Nanobody mutations against a Mut7-C RNAse domain protein

The target is the Mut7-C RNAse domain-containing protein from Ignavibacteria: MKFAVDVMLGRVAKWLRMIGYDASYDRGITPDKLAEQANQEGRIVLTRNHEWPPPVAPQQVYVLTAHRYWEQLRQVVEHFQLDWKTNAFTRCTECNVPLNRVPLESVIERVPEKVRTLKTEFFECPQCKRVYWHGAHVANTLKRLEQWLGEQKEVSHSDFSG

The starting nanobody, numbered sequentially like the target, is: QVQLQESGGGLVQAGGSLRLSCAASGSTSGINIMGWYRQAPGKEREFVATIALNGTTYYADSVKGRFTISRDNAKNTVYLQMNSLKPEDTAVYYCAVDTEDGDDDGDNFDYWGQGTQVTVSS

Structure prediction before any mutation:
């Protein structure tokens, strides 16, 4: 499932990429080019506009009504039943391309010295060469995702089977 | 690192007009989306209008046709022309700016002004 994100929803695009979904975003794109690209690539357009200006309309569109980006993200995740856990942190949030797992030695000059001693995996964007790793930022990001997208707090096993 | 200064608020009779301005200063090179929000007493802050760097605009239904957002990219300034004002437009109006690289504290915008009061009397 692929998305084409309207210019006003840049943070939604970033977070969809964070949870592993292909979400095209171009802050300079015109509505007709956005719809044309989405139709060519089979993308669902995410927008806040109920009406789409001529001459080209998107074939697939979902209109977001919430004001805050985390509520907008929740609308997308719930409406499309997206898995936000399995593929999190596998895609470059800037370039929208899959990340490559790389050995620390290949990126050591580009990571902070404190990070070099972490027992973690390192990843590189093949396009922009940005280096990613699973550290405190990832843990904090997972906490936010659980707060925004998680189910109701689990109850003890004495309250239900499961 | 971005400072926002609103101006142009005040008291106006219903049916009147006001023009709000908000100038951004500091580290302005990354600004993409500029906009206006408002908050009436006892209510949540609500969206009014936004404008992207490329000139694309978006309006809340409650103001569409009456309010016009514009920006001067050379001055890093956003404007809100408010026409046909109604008493329900009474609120503190906040300027907001998004650089898309800011804090993810649940708001769409990284930087906010202190607000300017708009009061519309009947």

Every structure here is computed rather than measured, so take each binding effect as a prediction.

1. We change the binder's N to D at position 54, in CDR2, and D to W at position 110, in CDR3. The predicted effect on binding is negative. Neither the starting design nor this mutant settles into a reliable pose, so we have no contacts to explain the difference. The starting design remains the running best.

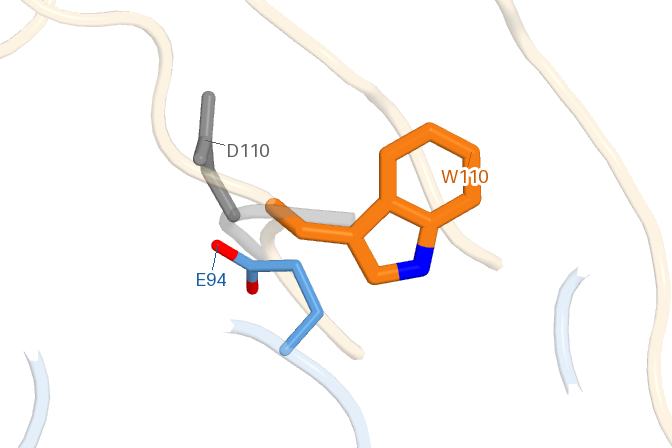
D to W at position 110 near target E94, with the old binder laid onto the new pose, the old side chain gray, the new one orange and target residues blue. Dashes in these pictures mark polar contacts in a single prediction; some don't hold up in repeat predictions, and the text doesn't count them.

2. Within CDR3, we change E to D at position 100 and G to F at position 106. All told, this mutant is predicted to bind more weakly. Its placement is also uncertain, so we cannot say how the shorter acid or the added ring meets the target. We keep the starting design.

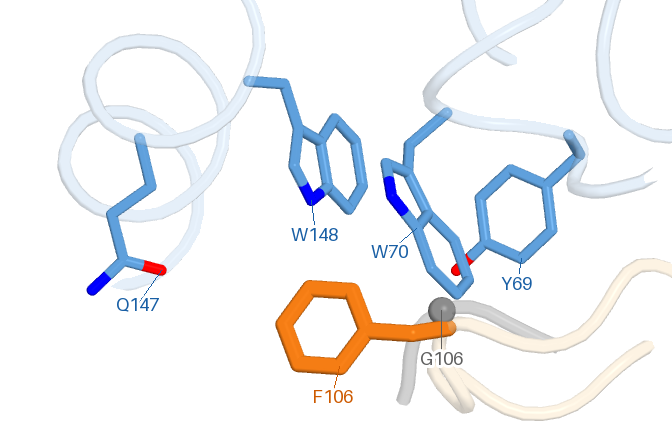
G to F at position 106, with target Y69, W70, Q147 and W148.

3. We change L to Y at position 53, in CDR2, and E to W at position 100, in CDR3. The computed binding outlook is strongly positive. A well-defined pose now appears. Binder Y53 rests against target R27, while binder W100 lies against target G10, K14 and Y25, forming a backbone hydrogen bond with K14 and a hydrogen bond with E94. Aromatic rings suit the long side chains of arginine and lysine, and removing an acid near target E94 may also help. We cannot divide the credit, and both mutations enter the running best.

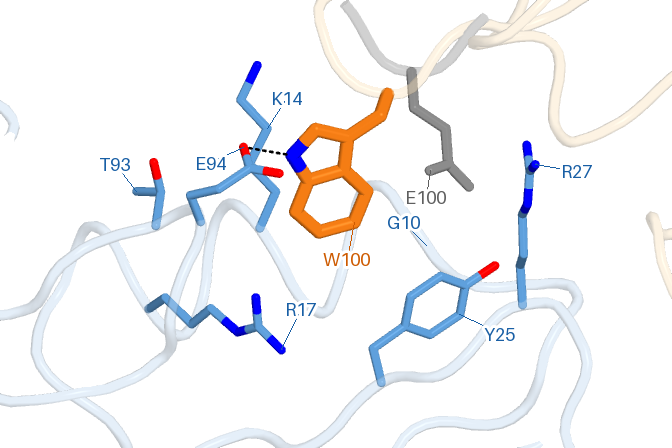
E to W at position 100, with target G10, K14, Y25 and E94 among its neighbors.

4. We change I to F at position 33, in CDR1, and G to I at position 106, in CDR3. In the modeled complex, this mutant is predicted to bind far less favorably than the running best. Binder I33 had touched target M8, and binder G106 had made a backbone hydrogen bond with target Y69. Now the pose is unresolved. Either larger side chain could be crowding its surroundings, and we keep neither.

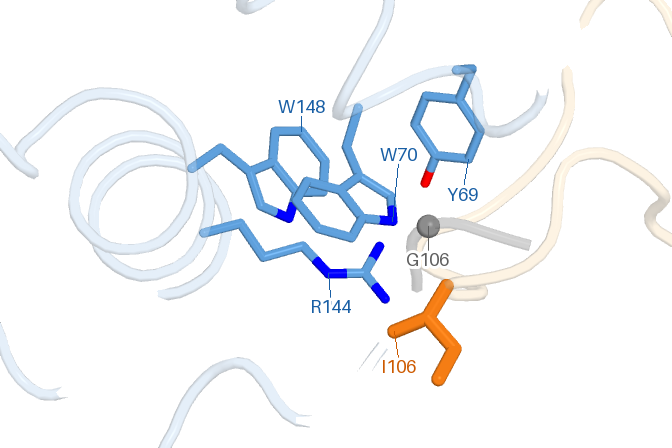
G to I at position 106, with target Y69, W70, R144 and W148.

5. We change A to Y at position 52, in CDR2. The predicted effect on binding is strongly negative. The alanine's methyl group sits against target V7, whereas the tyrosine mutant has no dependable pose. This mutation stands alone, so we can reasonably infer that there is too little room for a ring. A52 stays.

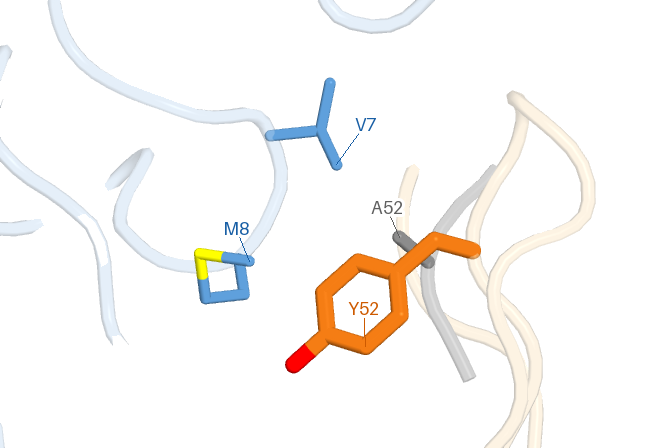
A to Y at position 52, beside target V7 and M8.

6. We change I to M at position 51, in CDR2, and G to S at position 106. All told, this mutant is expected to bind much more weakly. Binder I51 only grazes target M8, and G106 bonds to target Y69 through the backbone. With the mutations, the binder cannot be placed reliably. Position 106 may need glycine's freedom to bend, but every replacement so far has come with a second mutation. We discard both.

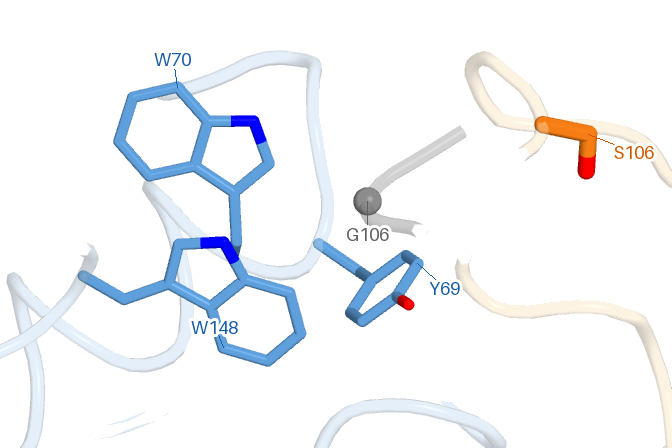
G to S at position 106 near target Y69, W70 and W148, with the mutant laid onto the earlier design's pose.

7. We change N to H at position 54. The computed binding outlook is strongly negative. Binder N54 nestles against target V7 and G28 and hydrogen bonds to the backbone of target I29. With histidine, no clear pose survives. A compact amide probably fits this stretch of target backbone in a way the larger ring cannot, and we retain N54.

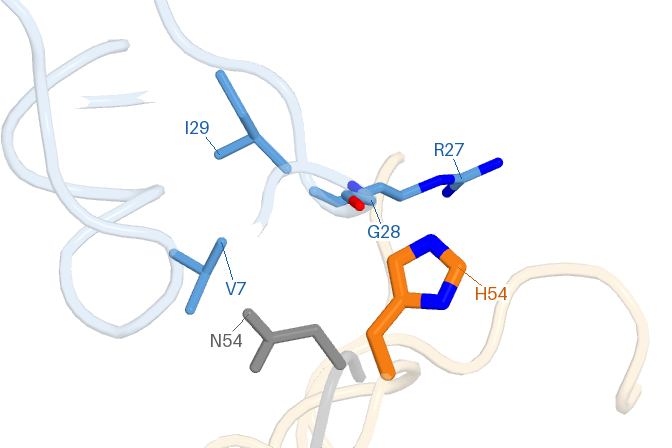
N to H at position 54, with target V7, R27, G28 and I29.

8. In CDR2, we change T to Y at position 50 and Y to W at position 53. In simulations, this mutant is predicted to bind much less favorably than the running best. Binder T50 had only brushed target M8, while Y53 had leaned on target R27. The pose becomes uncertain, perhaps because one or both bulkier side chains cannot be accommodated. Neither is carried forward.

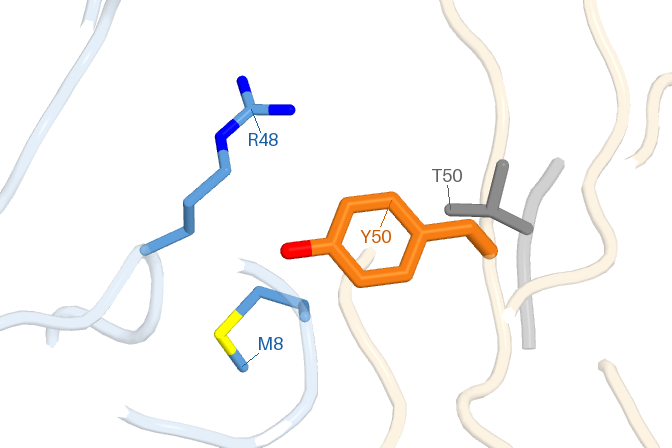
T to Y at position 50, with target M8 and R48.

9. We change N to T at position 54 and W to R at position 100. The predicted effect on binding is strongly negative. We give up both the amide that bonds to target I29 and the ring that covers target G10, K14 and Y25, and no trustworthy pose remains. Arginine might also be repelled by target K14, though this pair cannot establish that. The running best stands.

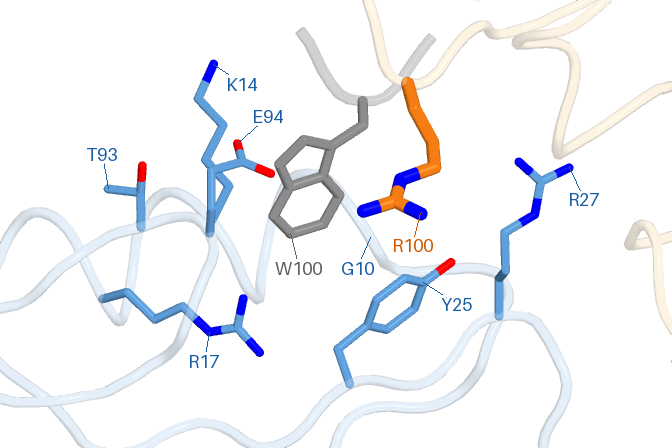
W to R at position 100, with target G10, K14, R17, Y25 and E94 among the residues shown.

10. We change N to L at position 32, in CDR1. All told, this mutant is predicted to bind more strongly. Leucine gives up the asparagine's hydrogen bond to target Y25 but keeps contact with target R27, whose hydrocarbon stem may suit a nonpolar neighbor. CDR3 adjusts too. Binder D101 gains a salt bridge with target K14, and binder G106 gains backbone-to-backbone hydrogen bonds with target Y69 and W70, while binder N108 lets go of target H67 and R68. The benefit may therefore be partly indirect. L32 joins the running best.

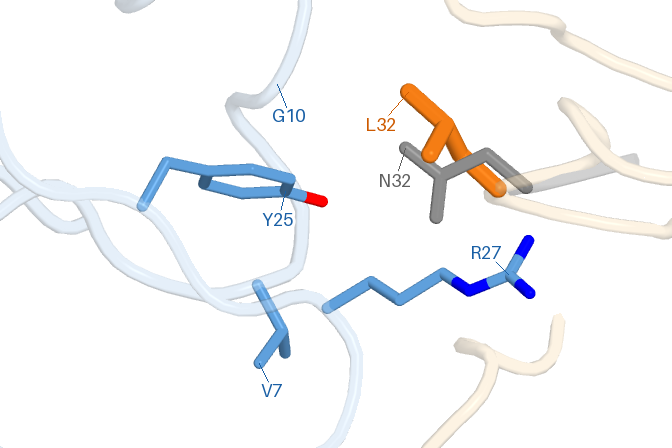
N to L at position 32, with target V7, G10, Y25 and R27.

11. We change N to D at position 108, in CDR3. The computed binding outlook is negative. The asparagine lies against target Y69 and hydrogen bonds to its backbone, but the aspartate merely skims target H67 and R68. An amide can donate a hydrogen bond and a carboxylate cannot, which may explain the loss. Binder Y58 picks up contact with target M8, but binder T99, W100 and G106 lose interactions with target R11, E94 and Y69, respectively. We keep N108.

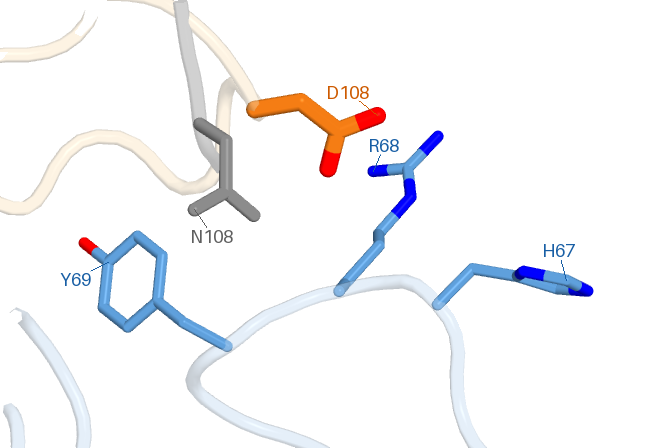
N to D at position 108, beside target H67, R68 and Y69.

12. We change Y to E at position 58, in CDR2, and D to R at position 98, in CDR3. In the modeled complex, this mutant is predicted to bind more favorably than the running best. Binder Y58 had no lasting target contact, whereas E58 forms a salt bridge with target R48. Binder R98 trades the aspartate's salt bridge with target R11 for close contact with R11 and Y69. Placing one arginine beside another looks risky, but their flat ends can stack, and binder D104 now supplies a salt bridge to R11. Binder W100 also reaches target A13 and R17 while easing away from E94. Binder D101 loses its salt bridge to target K14, and binder D103 its backbone hydrogen bond with target Y69. We carry both mutations forward without knowing which matters more.

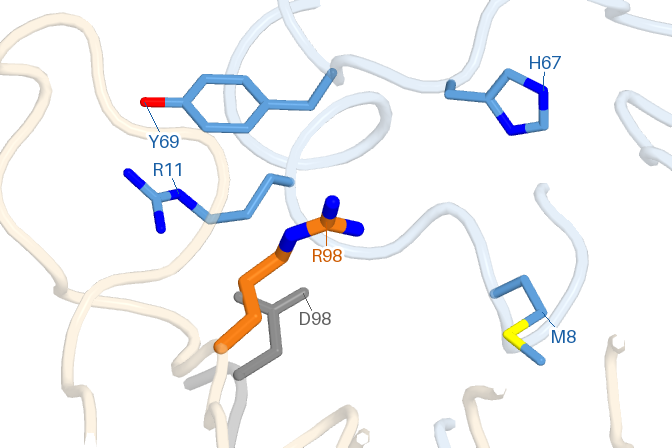
D to R at position 98, with target M8, R11, H67 and Y69.

13. In CDR1, we change I to Q at position 31 and I to F at position 33. The predicted effect on binding is strongly negative. Binder I31 had a backbone hydrogen bond with target R27, and I33 sat against target M8. The mutant has no reliable pose, echoing the earlier one containing F33. The ring may fit poorly beside M8, although it is not tested alone. Both isoleucines stay.

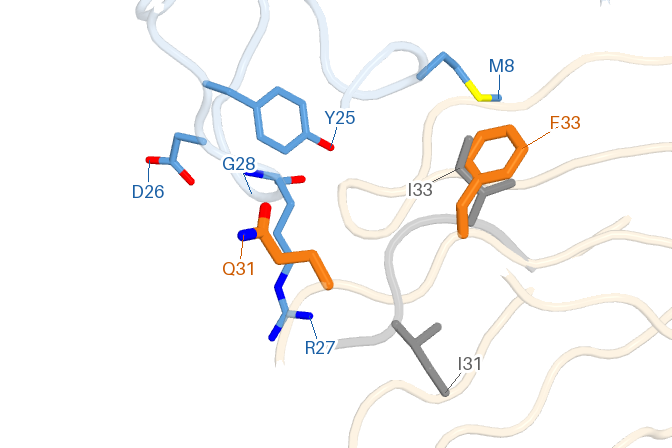
I to Q at position 31 and I to F at position 33 near target M8, Y25 and R27, with the mutant laid onto the earlier design's pose.

14. We change T to N at position 56, in CDR2, and D to E at position 104, in CDR3. All told, this mutant is expected to bind far more weakly. Binder T56 hardly reaches target V7 and M8, but D104 is deeply engaged. Besides its salt bridge with target R11, it hydrogen bonds to W15 and Y69, sits against W15, R144 and W148, and has a backbone hydrogen bond with R144. The mutant's placement is uncertain. Glutamate keeps the charge, but its extra carbon could upset that geometry. We keep neither mutation.

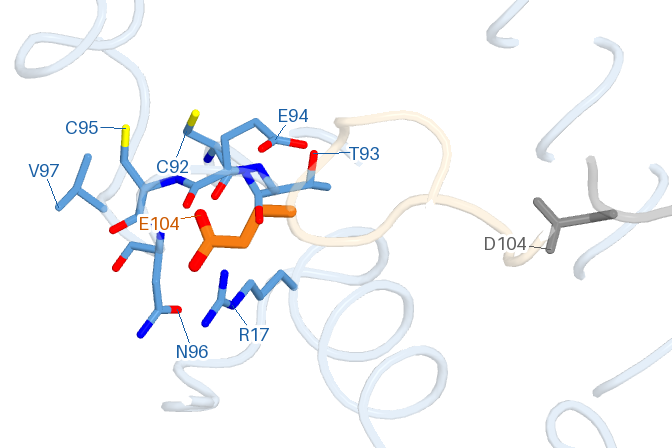
D to E at position 104, with target R17 and C92 through V97, and the mutant laid onto the earlier design's pose.

15. We change I to V at position 31 and Y to V at position 53. The computed binding outlook is strongly negative. Both original residues engage target R27, I31 through a backbone hydrogen bond and Y53 through packing. The valine mutant has no well-defined pose. Losing the tyrosine's broad face is a plausible cause, but a change in CDR1 shape could contribute. The running best is unchanged.

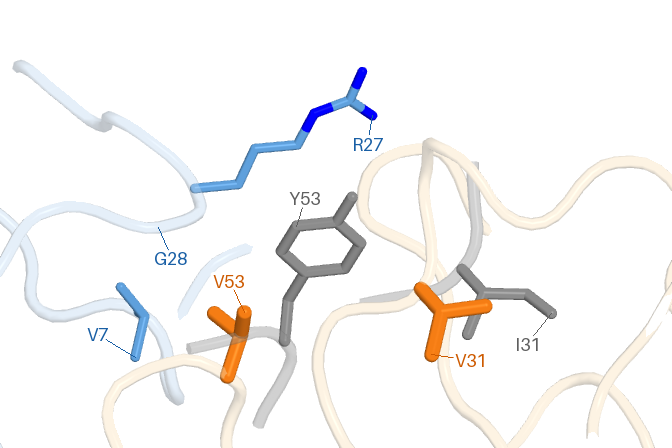
Y to V at position 53 and I to V at position 31, with target V7, R27 and G28.

16. We change L to I at position 32. In simulations, this mutant is predicted to bind less favorably than the running best. Leucine by now touches both target G10 and R27, while isoleucine touches only G10. The two are equal in size, but isoleucine branches closer to the backbone. Alongside the asparagine result, this suggests that the site favors a nonpolar side chain shaped to reach R27. L32 stays.

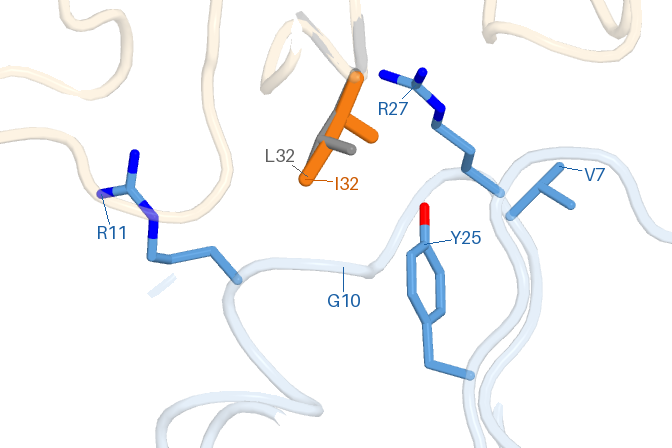
L to I at position 32, with target V7, G10, R11, Y25 and R27.

17. In CDR3, we change G to Y at position 102 and D to E at position 104. The predicted effect on binding is strongly negative. Binder G102 has a backbone hydrogen bond with target R11, the residue that D104 pairs with by charge, and the mutant cannot be placed with confidence. A second setback involving E104 strengthens our suspicion of the longer acid, though replacing glycine with a ring could itself distort the loop. We adopt neither.

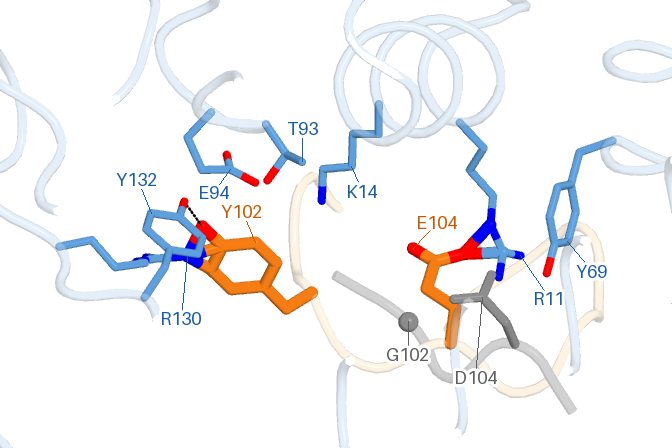
D to E at position 104 and G to Y at position 102, with target R11, K14, Y69 and E94 among the residues shown.

The best design overall is mutant 12, which carries L32, Y53, E58, R98 and W100. It has a confidently modeled interface and is predicted to bind far better than the start.

Its sequence is: QVQLQESGGGLVQAGGSLRLSCAASGSTSGILIMGWYRQAPGKEREFVATIAYNGTTEYADSVKGRFTISRDNAKNTVYLQMNSLKPEDTAVYYCAVRTWDGDDDGDNFDYWGQGTQVTVSS

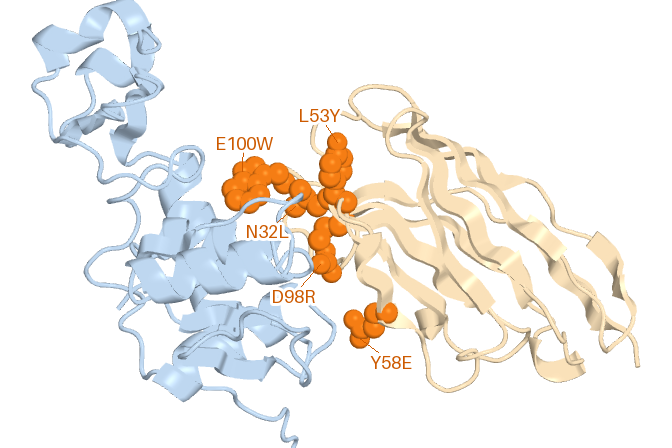
The whole final complex, with the target pale blue, the binder pale orange and side chains that differ from the start as orange spheres.

So what does this target want? The predictions favor a CDR3 wrapped around target R11, with backbone hydrogen bonds involving binder T99, G102 and D103, salt bridges from D104 and D110, and R98 alongside. They favor a broad aromatic at binder position 100, against target G10, A13, K14, R17 and Y25, and a short acid at 104, among target W15, Y69, R144 and W148. Position 108 appears to need an amide that can bond to the backbone of target H67 and Y69.

In the binder's other loops, the predictions favor L32 and Y53 against target R27, I33 against M8, a small residue at 52 beside V7, N54 against the I29 backbone, and an acid at 58 facing R48.

The clearest things to avoid, each predicted to hurt on its own, are tyrosine at 52, histidine at 54, aspartate at 108 and isoleucine at 32. Paired mutations also counsel caution over phenylalanine at 33, glutamate at 104 and replacing the glycines at 102 and 106. Finally, binder D101 sits close to the like-charged target E94, a possible weak point that remains untested.